# Side-chain changes at the interface of a minibinder with yeast Csm1

## The starting complex

The starting design was a 65-residue minibinder with four helices, modelled against Csm1, a subunit of the Saccharomyces monopolin complex. All structures and binding effects described here, however plausible, were computed rather than measured.

Target sequence: MDPLTVYKNSVKQQIDSADLLVANLVNENFVLSEKLDTKATEIKQLQKQIDSLNAQVKELKTQTSQQAENSEVIKDLYEYLCNVRVHKSYEDDSGLWFDISQGTHSGGSSDDYSIMDYKLGFVKGQAQVTEVIYAPVLKQRSTEELYSLQSKLPEYLFETLSFPLSSLNQFYNKIAKSLNKKREKKDETE

Starting binder sequence: SGEDEEDLKVFRRLSKEEAKKYKKHVSDEGNFDMDKYRKLYIDSLDPNTPEGKRKRKRLTKDLDN

Binder helix 1 lay against target Tyr156 and Lys174. In the following loop, Phe11 sat among target Tyr156, Phe163, Gln170 and Phe171, while Arg12 and Leu14 paired with the target backbone. Helix 2 placed Tyr22 and His25 beside target Trp97. Helices 3 and 4 covered a surface that included target Leu146, Tyr147 and Phe158.

Each mutant was made from the best design at that point, the incumbent, and compared with it. All changes were in the binder.

## Helix 1, the adjoining loop and helix 3

The Leu8→Ile/Phe11→Trp/Phe32→Val mutant was a poorer predicted binder. Leu8 and Phe11 had both leaned on target Tyr156, and Phe32 on target Leu138 and Phe158. The mutant could not be placed reliably, leaving its contacts unknown. Tryptophan may have crowded the aromatic site at position 11, but no single change could be blamed.

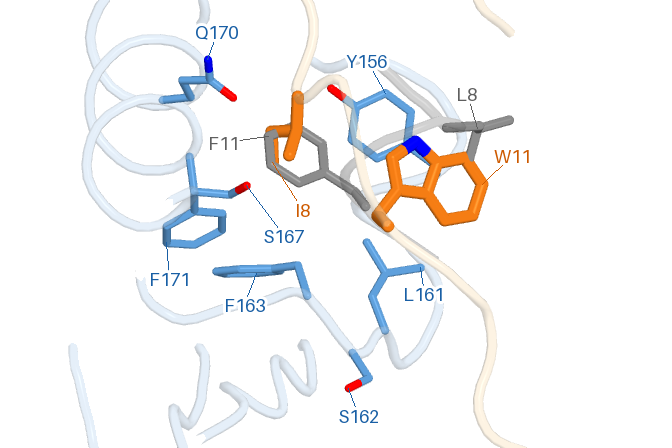
Phe11→Trp and Leu8→Ile near target Tyr156, Phe163 and Phe171, with old side chains in gray, new ones in orange and target residues in blue. Here and below, any dashes link polar atoms that lie close in one sampled model; the text counts only contacts that most of the models share.

Val10→Ile left computed binding about the same, and the starting design was kept. Both side chains only grazed the target around Ser167 and Gln170, so the extra carbon apparently found little to bury itself against.

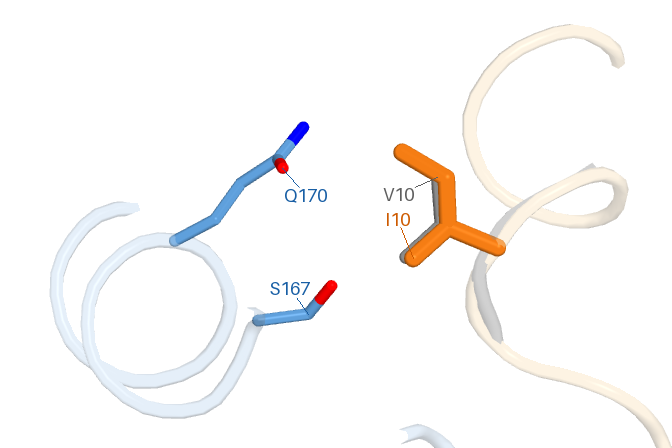
Val10→Ile beside target Ser167 and Gln170.

With Glu3→Tyr, predicted affinity was essentially unchanged, and the change was dropped. The glutamate's salt bridge to target Lys174 disappeared, the tyrosine found no lasting partner, and binder Leu14 lost touch with target Leu161. Binder Asp7 also paired with that lysine, which may have made Glu3 dispensable.

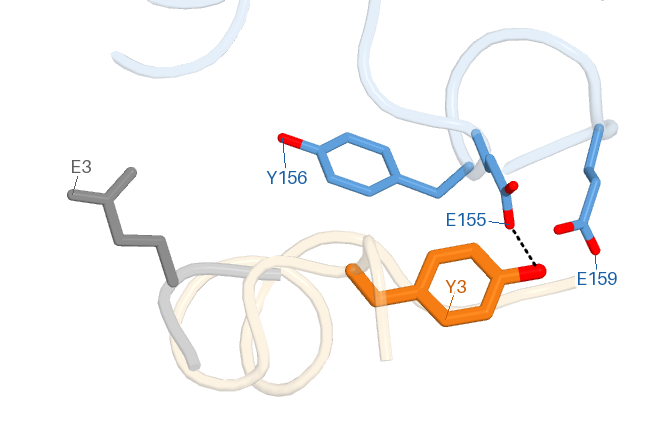
Glu3→Tyr near target Glu155, Tyr156 and Glu159, with the old binder superposed on the new pose.

Val10→Ile/Arg12→Lys/Ile42→Glu was predicted to improve binding and became the incumbent. Position 10 remained peripheral, and Lys12 preserved the backbone hydrogen bond to target Ser162. Whereas Ile42 had made no consistent contact, Glu42 rested against target Ile115, despite the like charge of target Glu145 nearby.

The binder also moved. Helix 3 gave up contacts with target Thr143, Leu146 and Gln150, while binder Val26, Asp28 and Asn31 reached target Ala135, Lys139 and Lys119, respectively. In this arrangement, binder Arg38 formed a salt bridge with target Asp117, and binder Arg58 with target Glu72 and Asp76.

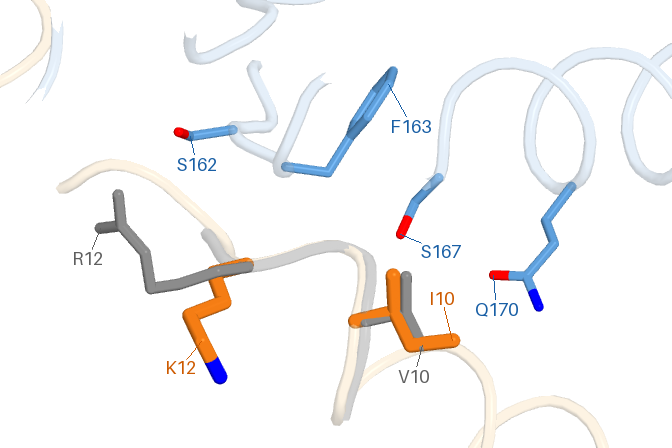
Val10→Ile and Arg12→Lys alongside target Ser162, Phe163, Ser167 and Gln170.

The reversion Lys12→Arg made no appreciable difference to computed binding, so Lys12 stayed. The bond to target Ser162 persisted, as expected of an interaction between main-chain atoms. Since Val10→Ile alone had also been neutral, Glu42 was the likeliest source of the preceding gain, perhaps by favoring the new placement.

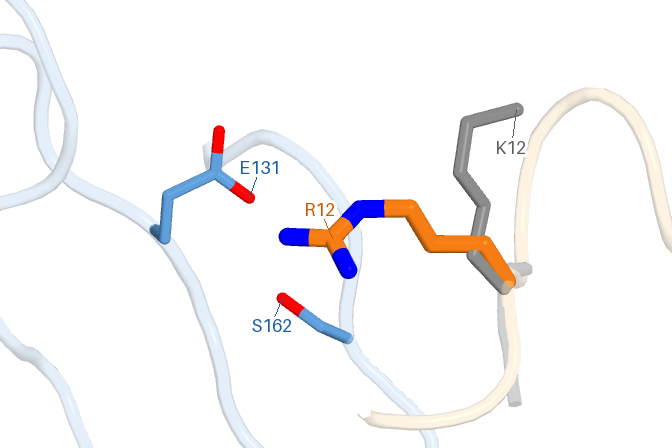
Lys12→Arg with target Glu131 and Ser162.

## Helices 3 and 4 and the sites upstream

Predicted affinity fell with Ile10→Ser/Arg38→Trp/Leu45→Asn. Ser10 gained a hydrogen bond to target Gln170, but Trp38 traded the salt bridge with target Asp117 for contact with target His105 and Ile115. Asn45 did not keep the leucine's hold on target Thr104. The lost charge pair and nonpolar contact plausibly outweighed the gains, although their effects were not separated.

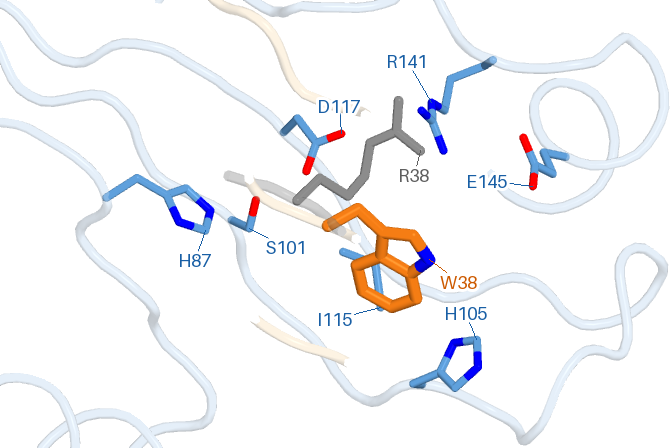
Arg38→Trp among target His105, Ile115, Asp117 and Arg141.

For Ile10→Tyr/His25→Phe/Arg38→Leu, computed binding went down. No trustworthy pose emerged, so only the former contacts offered clues. His25 had hydrogen-bonded to target Tyr90, Asp92 and Trp97, which a phenylalanine ring cannot do, and leucine lacked the charge to pair with target Asp117. Either loss, or the added bulk at position 10, could have contributed.

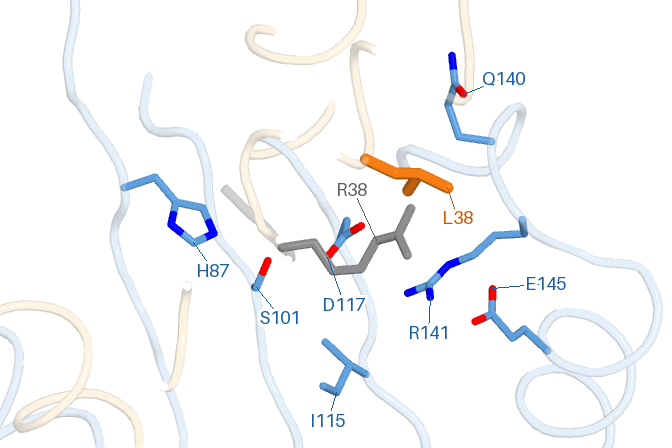
Arg38→Leu near target Ile115, Asp117 and Arg141, with the mutant superposed on the earlier design's pose.

Leu45→Pro was predicted to impair binding. The contact with target Thr104 vanished, and others rearranged: binder Asp35 gained a salt bridge to target Arg141, while binder Asn31 let go of target Lys119 and Val137, and binder Arg38 fitted less closely against target Asp117. Proline has no backbone amide hydrogen and may have distorted helix 3. Like asparagine before it, it also failed to replace the leucine's contact.

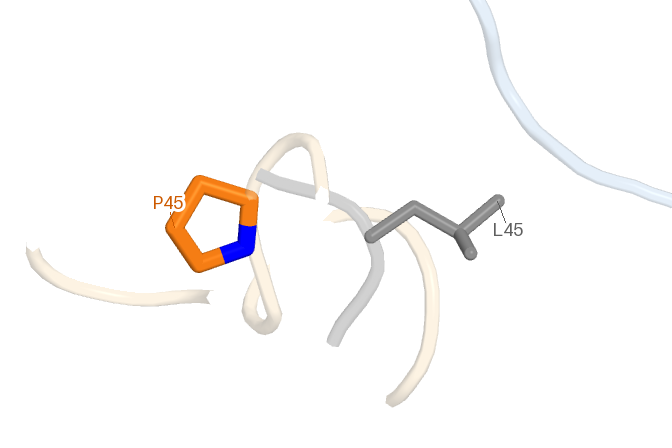
Leu45→Pro, with the old binder superposed on the new pose and no target residue near enough to be drawn.

The Lys12→Arg/Arg56→Lys mutant was neither a better nor a poorer predicted binder and was not retained. Arg12 kept the backbone bond to target Ser162 and this time added a salt bridge to target Glu131. Lys56 lost the arginine's marginal contact with target Tyr80. Neither difference seemed important, though small opposing effects could have cancelled.

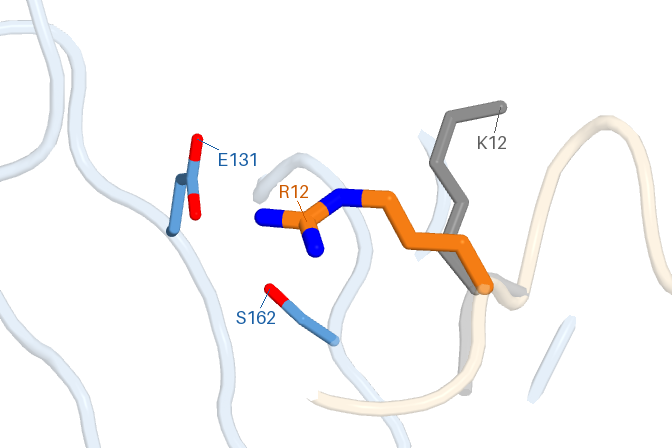
Lys12→Arg next to target Glu131 and Ser162.

Tyr37→Trp/Glu42→Arg/Leu59→Met gave a poorer predicted binder. Position 37 left target His87 and Lys88 for Leu146, Tyr147 and Gln150, position 59 left target Asp76 and Tyr80 for Tyr147, and Arg42 had no stable partner. Helices 3 and 4 had thus swung back toward the surface they occupied at the start. This fitted a role for Glu42 in setting the pose, although the other changes might also have drawn the helices back.

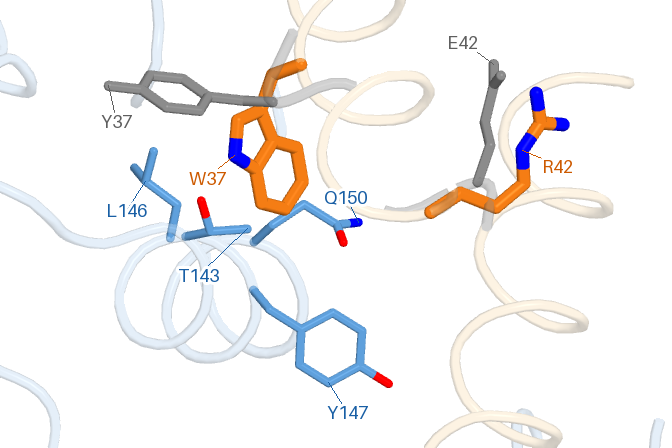
Tyr37→Trp and Glu42→Arg with target Thr143, Leu146, Tyr147 and Gln150, the old binder being superposed on the new pose.

With Arg58→Gln, predicted affinity fell. The arginine had lain against target Val73 and paired with the acidic Glu72 and Asp76 of the same helix. The neutral glutamine merely brushed target Tyr147, Arg183 and Lys186, and binder helix 3 again returned toward its original site. This isolated change suggested that a positive charge at position 58 helped secure the incumbent's placement.

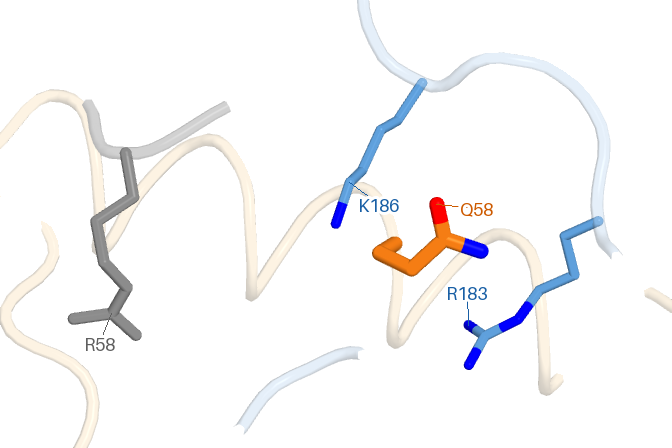
Arg58→Gln near target Arg183 and Lys186, with the old binder overlaid on the new pose.

## Helix 2 and the surface around target Trp97

Computed binding went up with Ala19→Lys/His25→Trp, and both changes were carried forward. Neither residue at position 19 engaged the target consistently. Trp25 lay against target Tyr90, Asp92 and Trp97, retaining the histidine's hydrogen bond to the aspartate but not those to the aromatic residues. Its indole offered a broad ring while still supplying an NH donor.

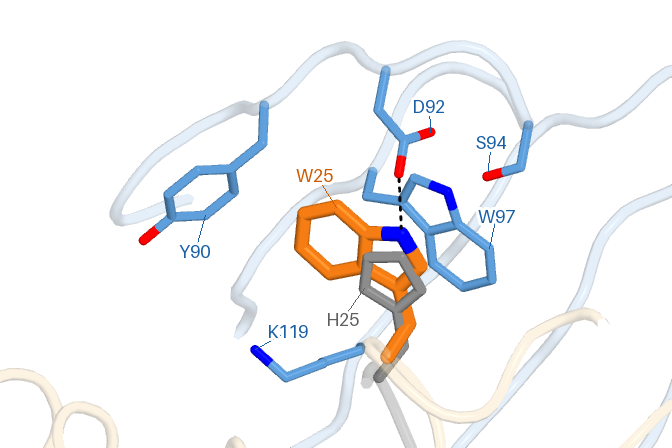
His25→Trp among target Tyr90, Asp92 and Trp97.

Reverting with Trp25→His left predicted affinity about level, and the incumbent kept Trp25. Histidine recovered its earlier hydrogen bonds, while binder Tyr37 lost a contact with target Asp99. Either ring therefore seemed to suit the site, and the preceding gain could not be assigned to tryptophan alone. Lys19 may have contributed, but the contacts did not show how.

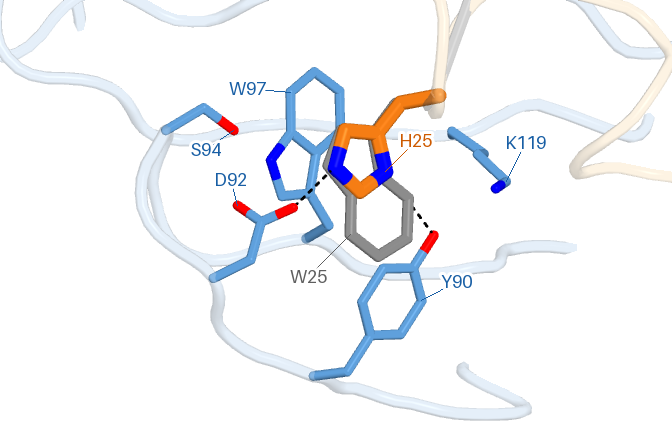
Trp25→His beside target Tyr90, Asp92 and Trp97.

## Charged positions in helices 3 and 4

The Arg38→Leu/Arg58→His mutant was a far poorer predicted binder. Arg38 had paired with target Asp117, and Arg58 with target Glu72 and Asp76, whereas the mutant had no dependable pose. Leucine is uncharged and histidine mostly so at neutral pH, so both helices probably lost their electrostatic anchors at once. The share owed to each change was unresolved.

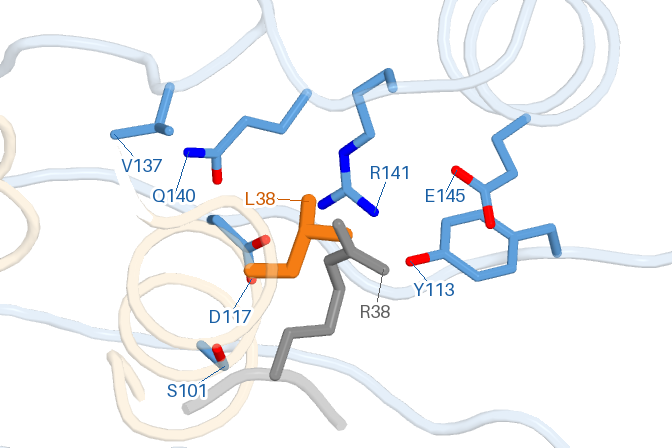
Arg38→Leu near target Tyr113, Asp117 and Arg141, with the mutant overlaid on the earlier design's pose.

With Asp33→Glu, predicted affinity rose, and the mutant became the incumbent. Neither side chain made lasting contact with the target. Nearby, binder Asp28 settled against target Val137 and Leu138 and hydrogen-bonded to the latter's backbone, while binder Tyr37 and Tyr41 lost contacts with target Asp99 and Glu79, respectively. Glutamate generally suits a helix better than aspartate does, so the benefit may have come indirectly, through the shape of helix 3 and the preceding loop.

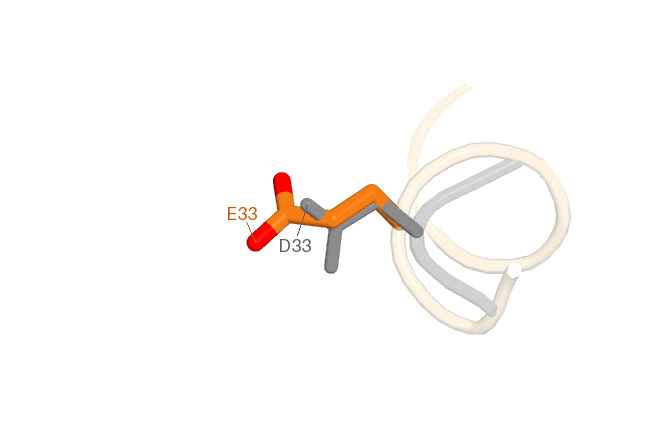
Asp33→Glu, with no target residue close enough to be shown.

## The interface as a whole

The best design carried Val10→Ile/Arg12→Lys/Ala19→Lys/His25→Trp/Asp33→Glu/Ile42→Glu. It was a far better predicted binder than the starting design, and its interface was modelled with confidence.

Final binder sequence: SGEDEEDLKIFKRLSKEEKKKYKKWVSDEGNFEMDKYRKLYEDSLDPNTPEGKRKRKRLTKDLDN

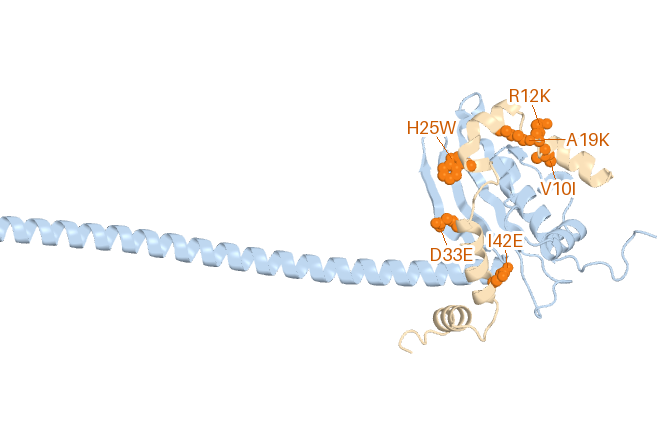
The whole final complex, with the target in pale blue, the binder in pale orange and the side chains that differ from the start as orange spheres.

In the binder's first half, the predictions favored keeping the original nonpolar contacts: Leu8 and Phe11 at the aromatic patch around target Tyr156, and Leu14 and Tyr22 beside target Ile133. None of these was tested alone. Position 12 bonded through its backbone and accepted lysine or arginine. Position 25 was suited by a ring able to donate a hydrogen bond to target Asp92, either histidine or tryptophan.

In the second half, the predictions favored arginine at position 38 facing target Asp117 and, on more direct evidence, at position 58 facing the acidic patch at target Glu72 and Asp76. They also favored leucine at position 45 against target Thr104, glutamate at position 33, and probably glutamate at position 42 beside target Tyr113 and Ile115. They argued against neutralizing those arginines, placing proline at position 45, altering several hydrophobic contacts together, or making changes that returned helices 3 and 4 to the surface around target Tyr147.